# Side-chain changes in a minibinder against toxin HigB-2

Target, toxin HigB-2 from Alphaproteobacteria: MQTVAETSLFVKQATALFTDDERRDLIDFLATHPQAGDEIPGAGGVRKLRFGAKGKGKRGGARVIYYWYGDDAPIYALLVYGKNERRI

Starting minibinder, 63 residues: QEEMEDEEIFRRLLPVLMRFLREILRIGRRIRRKRKKNKVTKEDMEELQRFLEKPWEVPPEVQ

A model of the two together, with the target as the first chain:
Amino acid sequence: MQTVAETSLFVKQATALFTDDERRDLIDFLATHPQAGDEIPGAGGVRKLRFGAKGKGKRGGARVIYYWYGDDAPIYALLVYGKNERRI
Amino acid sequence: QEEMEDEEIFRRLLPVLMRFLREILRIGRRIRRKRKKNKVTKEDMEELQRFLEKPWEVPPEVQ
């Protein structure tokens, strides 16, 4: 499990998009499965991942942009955005 | 449809990301090296945090 470092932009965006539990789930997922996101061509380790909110469906959700180079460095959660906000 | 929009967003975002990453990675490599020697200081962590908190311009679609 790797350390996840969050930018201030990521924190602001994630707080607006996710409940506290969903944000914890996202961070835990990144820390344990950093390879899951698709590499962005030409970005040298920047990846994008779709992460579902509220456990509903795989279609909706946020786009998470993060950086992962290897196992001995932090994963940098750079930003997250989406159009499918879920508010209960 | 959102996949096409995402691809265009990433294309515009990439130069900004790479500039931002270059600085984070420089700081992170130094911290990683110091961590192996157990010499990471509060000043090192503050530098990283200050940079992580630095405002940066991103496309409106991701603000």
């Amino acid at each position: 499990m790797q350390t996840v470092a969050e930018t201030s932009l990521f924190v602001k965006q994630a707080t607006a998009l996710f409940t506290d539990d969903e944000r914890r789930d996202l961070i835990d997922f990144l820390a344990t499965h950093p390879q899951a996101g698709d590499e962005i061509p030409g970005a040298g380790g920047v990846r994008k991942l779709r992460f579902g909110a509220k456990g509903k469906g795989k279609r909706g959700g946020a786009r998470v942009i993060y950086y992962w180079y290897g196992d001995d460095a932090p994963i940098y959660a750079l930003l997250v955005y989406g159009k499918n906000e879920r508010r209960i | 449809q959102e996949e096409m929009e995402d691809e265009e967003i990433f294309r515009r975002l990439l130069p900004v990301l790479m500039r931002f990453l270059r600085e984070i990675l420089r700081i992170g490599r130094r911290i990683r090296r110091k961590r192996k020697k157990n010499k990471v200081t509060k000043e090192d962590m503050e530098e990283l945090q200050r940079f992580l908190e630095k405002p940066w311009e991103v496309p409106p679609e991701v603000q």

The target site centres on strands bearing the nonpolar Val46, Ile65, Leu78 and Leu79 and the aromatic Tyr67, Tyr76 and Tyr81, bordered by charged residues such as Arg63, Asp72 and Lys83. The binder covers it with a long first helix, a second helix and a terminal loop.

All structures and binding effects here are computed rather than measured. Each variant is compared with the baseline, the best design up to that point.

## 1. L13F

Problem: Binder Leu13, in the first helix, rests against target Leu79. How does phenylalanine fare there?

Solution: It is disfavored by the calculation, and no reliable binding pose emerges. The rigid ring may be too bulky for the space leucine occupies.

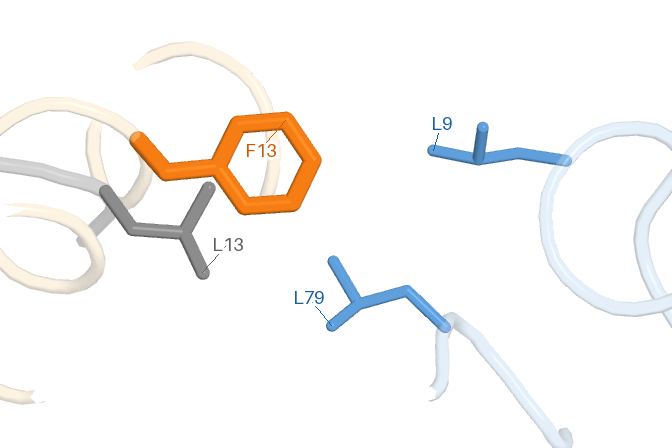
L13F, with the old side chain in gray, the new one in orange and target Leu9 and Leu79 in blue. Here and below, any dashes link polar atoms that lie close in one sampled model; only those that persist from model to model count as bonds in the text.

## 2. W56K

Problem: Trp56, in the binder's terminal loop, covers target Leu9, Leu78 and Leu79. What does lysine do in its place?

Solution: It is predicted to weaken binding. The binder cannot be placed with confidence, but a charged side chain is probably a poor cover for these leucines.

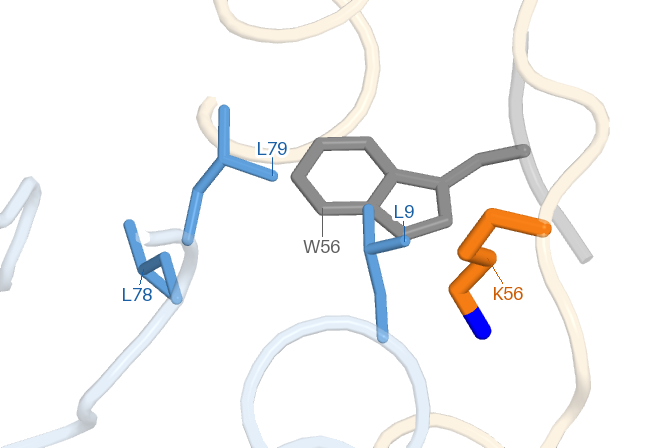
W56K beside target Leu9, Leu78 and Leu79.

## 3. I9K/L21F

Problem: In the binder's first helix, Ile9 touches target Tyr81, and Leu21 meets target Val46, Tyr67 and Leu78. What follows from changing both?

Solution: The calculation disfavors the pair and gives no dependable pose. Either the new charge or the added bulk could be responsible.

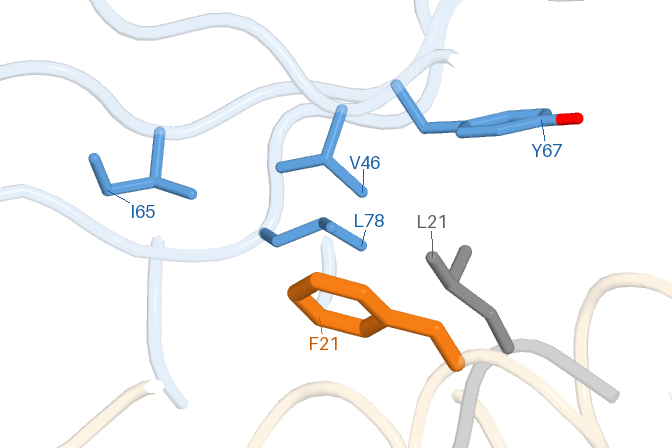
L21F among target Val46, Ile65, Tyr67 and Leu78.

## 4. E53I

Problem: Binder Glu53, in the second helix, hydrogen-bonds through its backbone to target Ser8. Does a switch to isoleucine matter?

Solution: Binding is predicted to weaken, and the pose becomes uncertain. Isoleucine branches close to the backbone and might disturb the geometry of that bond.

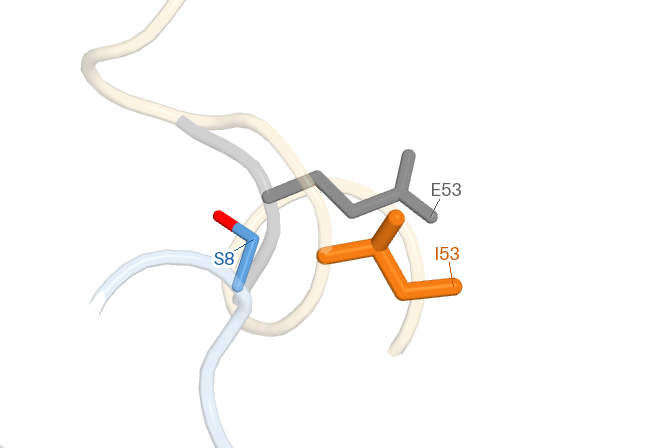
E53I next to target Ser8.

## 5. E3P/L13Q

Problem: Binder Glu3, early in the first helix, grazes target Arg50, while binder Leu13 contacts target Leu79. How do proline and glutamine compare?

Solution: This variant is disfavored, with no trustworthy model of its contacts. Proline may disturb the helix, or glutamine may suit the nonpolar contact poorly; their effects cannot be separated.

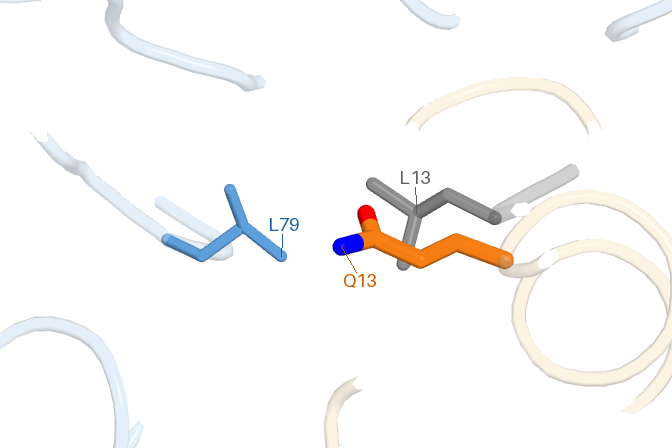
L13Q beside target Leu79.

## 6. F20M/E53N

Problem: Binder Phe20, midway along the first helix, lies against target Thr7 and Leu78, and binder Glu53 has its backbone bond to target Ser8. What happens with methionine and asparagine?

Solution: The pair is predicted to strengthen binding greatly, and both changes enter the baseline. Met20 keeps the ring's partners and adds target Leu9, while Asn53 only brushes Ser8.

Elsewhere, binder Leu13 trades target Leu79 for Tyr81, and binder Ile24 and Arg32 reach target Tyr67 and Tyr69, respectively. Binder Phe10 loses target Lys48, and binder Met18 loses its packing against target Ala43. Flexible methionine may let the helix settle differently, but neither change can be credited alone.

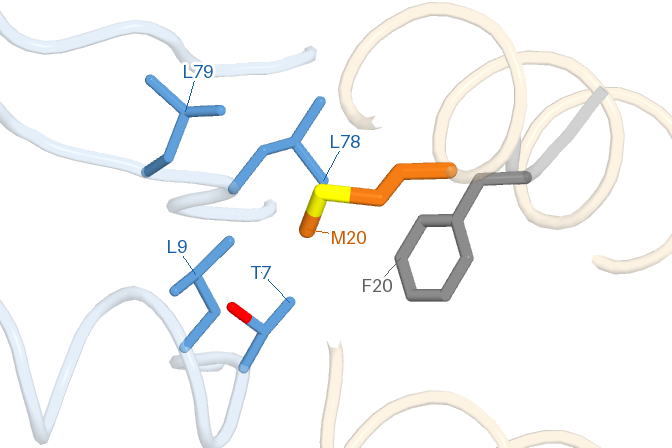
F20M with target Thr7, Leu9, Leu78 and Leu79.

## 7. G28L

Problem: Binder Gly28, in the first helix, has no lasting contact with the target. What is the effect of leucine?

Solution: The calculation favors it, and G28L joins the baseline. Leu28 lies against target Tyr67 and Tyr76, although binder Ile24 loses target Tyr67 and binder Phe51 loses target Thr7. Leucine probably fills vacant space beside the rings, and may also steady the helix.

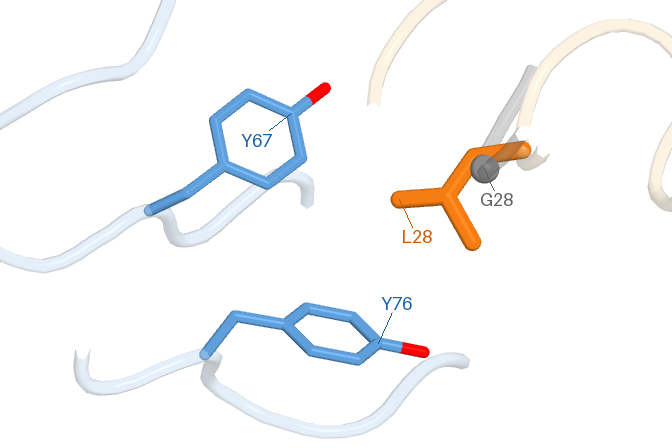
G28L beside target Tyr67 and Tyr76.

## 8. E61N

Problem: Binder Glu61, in the terminal loop, has no consistent target partner. Does asparagine make a difference?

Solution: It is predicted to weaken binding. Asn61 has no steady partner either, so the contacts do not explain the result.

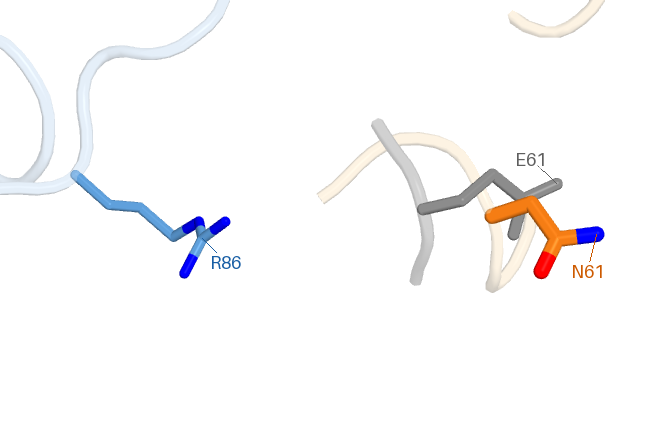
E61N with target Arg86.

## 9. L21Q

Problem: Binder Leu21 now contacts target Ala43 and Val46. How does polar glutamine fare?

Solution: It is favored by the calculation and carried forward. Gln21 keeps both contacts, adds target Gly44 and Tyr67, and hydrogen-bonds to the Gly44 backbone. That bond plausibly repays the cost of burying an amide.

The pose also shifts. Binder Phe10, Leu13 and Ile24 regain target Lys48, Leu79 and Tyr67, respectively. Binder Met20 leaves target Thr7, and binder Asp6 loses a hydrogen bond to target Tyr81 and its packing against target Arg63, though their salt bridge remains.

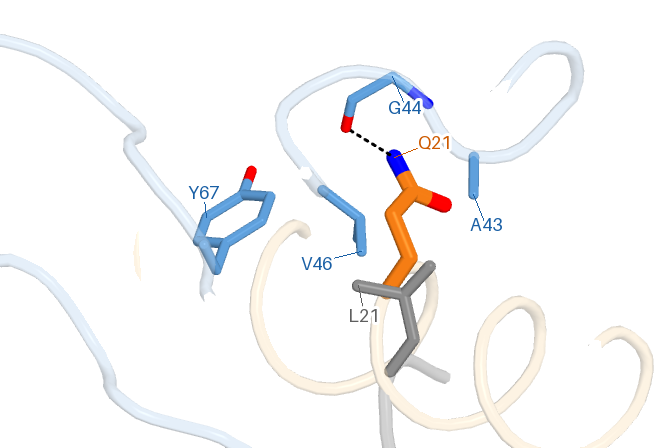
L21Q among target Ala43, Gly44, Val46 and Tyr67.

## 10. E2Q/Q21N

Problem: Binder Glu2, at the start of the first helix, forms a salt bridge with target Lys83, and binder Gln21 bonds to target Gly44. What if the first is neutralized and the second shortened?

Solution: Predicted binding weakens. Gln2 holds no steady contact, and Asn21 retains target Ala43 and Val46 but loses Gly44 and Tyr67. Binder Leu28 also loses target Ala73. The missing charge, the shorter reach or both may be the cause.

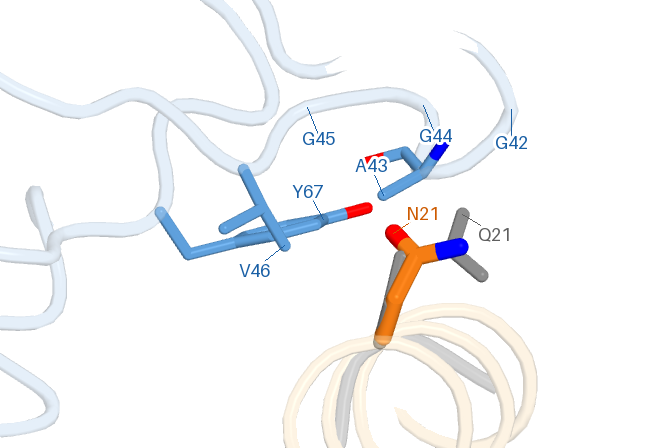
Q21N with target Gly42 through Val46 and Tyr67.

## 11. L52H

Problem: Binder Leu52, in the second helix, touches target Thr7 and Tyr76 and shares a backbone hydrogen bond with target Ser8. How does histidine compare?

Solution: The calculation disfavors it. His52 keeps Tyr76 and the backbone link, with further bonding to Ser8, but exchanges Thr7 for target Ala5. A polar ring may fit here less well than an aliphatic chain.

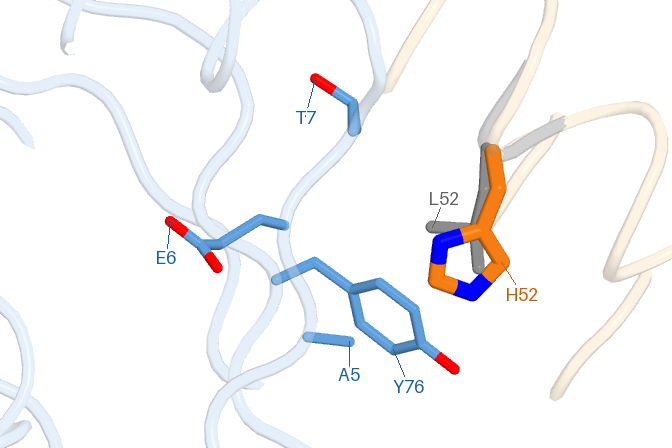
L52H with target Ala5, Glu6, Thr7 and Tyr76.

## 12. F51K

Problem: Binder Phe51, also in the second helix, sits against target Leu78. What does lysine do here?

Solution: It is predicted to weaken binding greatly. Lys51 finds no stable partner, and binder Gln21, Leu28 and Leu48 lose target Ala43, Tyr67 and Tyr76, respectively. These scattered losses suggest that the ring helps position both helices.

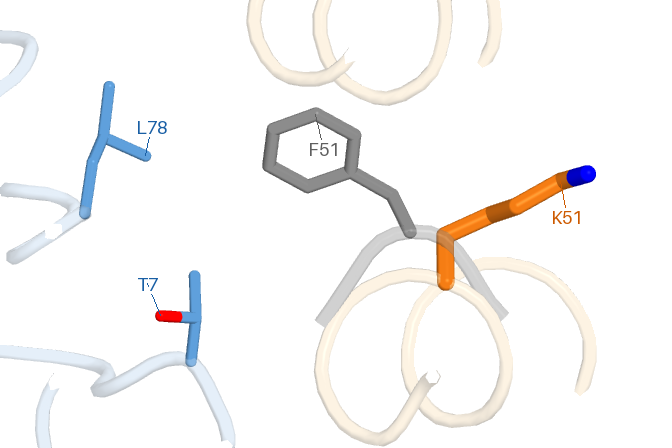
F51K near target Thr7 and Leu78.

## 13. M18S/M20E

Problem: In the binder's first helix, Met18 skims target Gly42 and Ala43, and Met20 contacts target Leu78. How do serine and glutamate fare?

Solution: They are strongly disfavored by the calculation, which yields no reliable pose. Placing a charge against Leu78 is a plausible cause, though a contribution from Ser18 cannot be excluded.

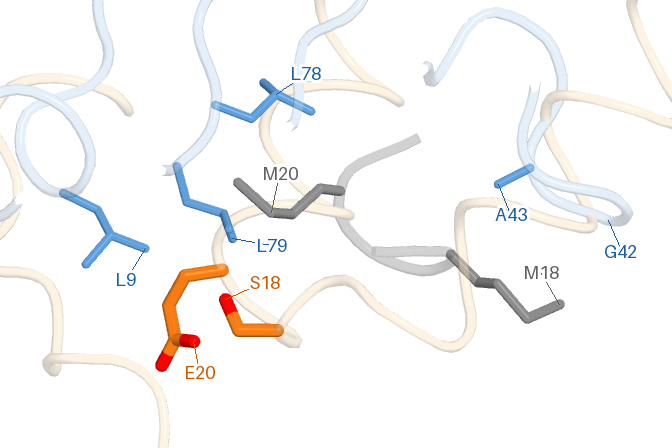
M18S/M20E laid onto the baseline's pose, with target Leu9, Gly42, Ala43, Leu78 and Leu79.

## 14. L28D

Problem: Binder Leu28 now sits among target Tyr67, Tyr69, Ala73 and Tyr76. What follows from substituting aspartate?

Solution: Binding is predicted to weaken sharply. Asp28 touches and hydrogen-bonds to Tyr76 but loses the other partners. That bond probably cannot offset lost packing and a partly buried charge, even with binder Met18 and Leu52 gaining target Ala43 and Ala5, respectively.

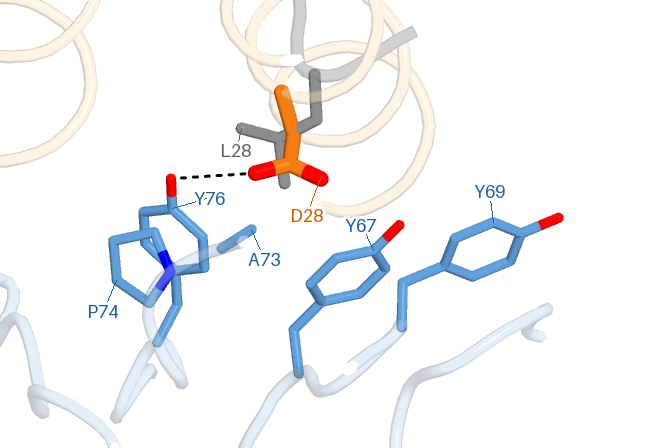
L28D among target Tyr67, Tyr69, Ala73 and Tyr76.

## 15. M18I/L28Y

Problem: Binder Met18 lightly touches target Gly42 and Ala43, while binder Leu28 occupies the target's tyrosine cluster. What do isoleucine and tyrosine bring?

Solution: The calculation strongly disfavors the pair. Ile18 stays peripheral, and Tyr28 keeps target Tyr69 and Ala73 but loses Tyr67 and Tyr76. Binder Leu52 gains a backbone bond to target Ser8. The new ring may be too large for the cluster, although this variant does not isolate its effect.

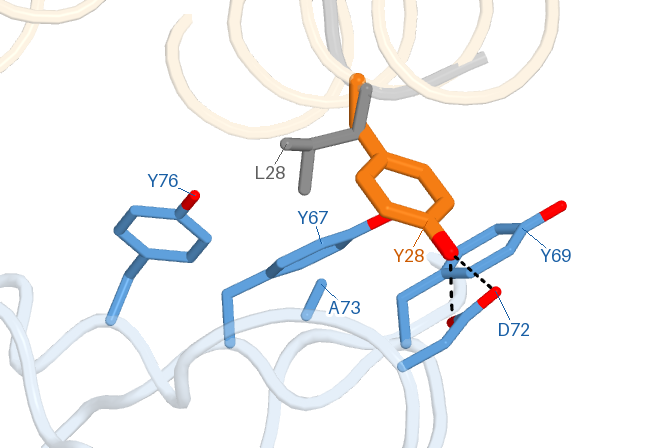
L28Y among target Tyr67, Tyr69, Ala73 and Tyr76.

## 16. D6E

Problem: Binder Asp6, in the first helix, forms a salt bridge with target Arg63. Does a longer acid matter?

Solution: Predicted binding is about the same, so the baseline keeps Asp6. Glu6 preserves the bridge, packs against Arg63 and hydrogen-bonds to target Tyr81. The cost of ordering a longer chain may cancel those gains.

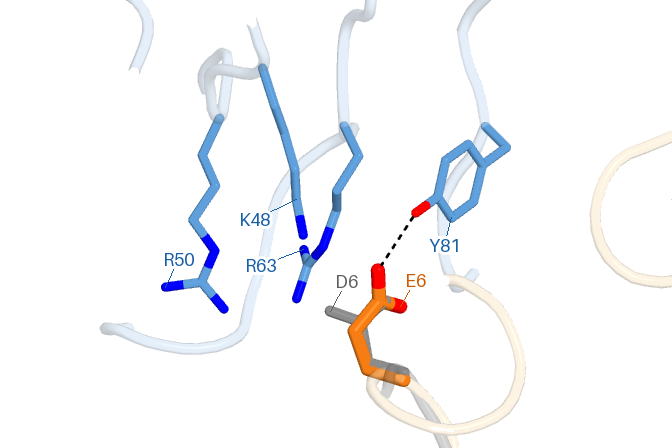
D6E with target Lys48, Arg50, Arg63 and Tyr81.

## 17. V62F

Problem: Binder Val62, in the terminal loop, touches target Tyr81 and bonds through its backbone to target Gln13. How does phenylalanine compare?

Solution: It is disfavored by the calculation. Phe62 keeps both interactions, so the contacts offer no clear reason.

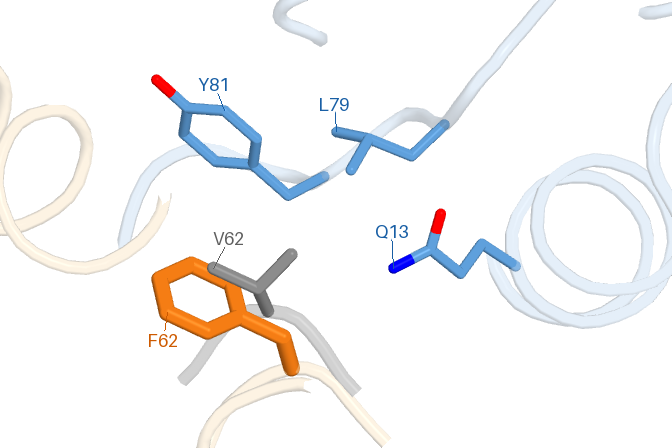
V62F with target Gln13, Leu79 and Tyr81.

## 18. L52M

Problem: Binder Leu52 meets target Thr7 and Tyr76, with its backbone bonded to target Ser8. What is the effect of methionine?

Solution: The calculation is essentially indifferent, and Leu52 stays. Met52 keeps those interactions and adds target Ala5 and Glu6, while binder Glu2 loses target Lys83 and binder Leu28 loses target Ala73. Gains and losses may balance.

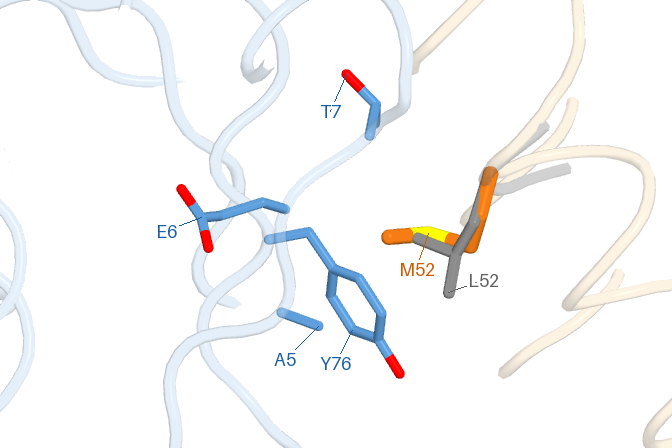
L52M with target Ala5, Glu6, Thr7 and Tyr76.

## What the target wants from a binder

The best design overall carries F20M/L21Q/G28L/E53N and is predicted to bind far more strongly than the start.

Final sequence: QEEMEDEEIFRRLLPVLMRMQREILRILRRIRRKRKKNKVTKEDMEELQRFLNKPWEVPPEVQ

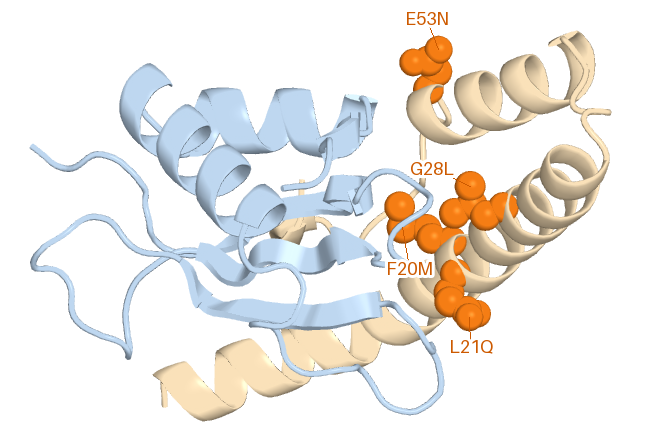
The final complex, with the target in pale blue, the binder in pale orange and side chains that differ from the start as orange spheres.

The predictions favor a nonpolar binder face over the target's strands, including Leu13, Met20 and Phe51, with leucine or methionine at position 52. Binder Ile9, Phe10, Leu17 and Ile24 extend that face, though none is tested alone. At binder position 28, leucine suits the target's tyrosine cluster better than glycine or aspartate.

The favored polar groups have specific partners: binder Gln21 reaches the backbone of target Gly44, and either acid at binder position 6 pairs with target Arg63. The final model also links binder Glu2 and Arg32 to target Lys83 and Asp72, respectively. The evidence for binder Met20 and Asn53 comes from their joint introduction.

The predictions argue against the charges tried at binder positions 28, 51 and 56, and probably 20, and against isoleucine at 53 and asparagine at 61. They also disfavor the rings tried at 13, 52 and 62 and, less certainly, at 21 and 28. A side chain that matches the available space appears to count for more than added bulk.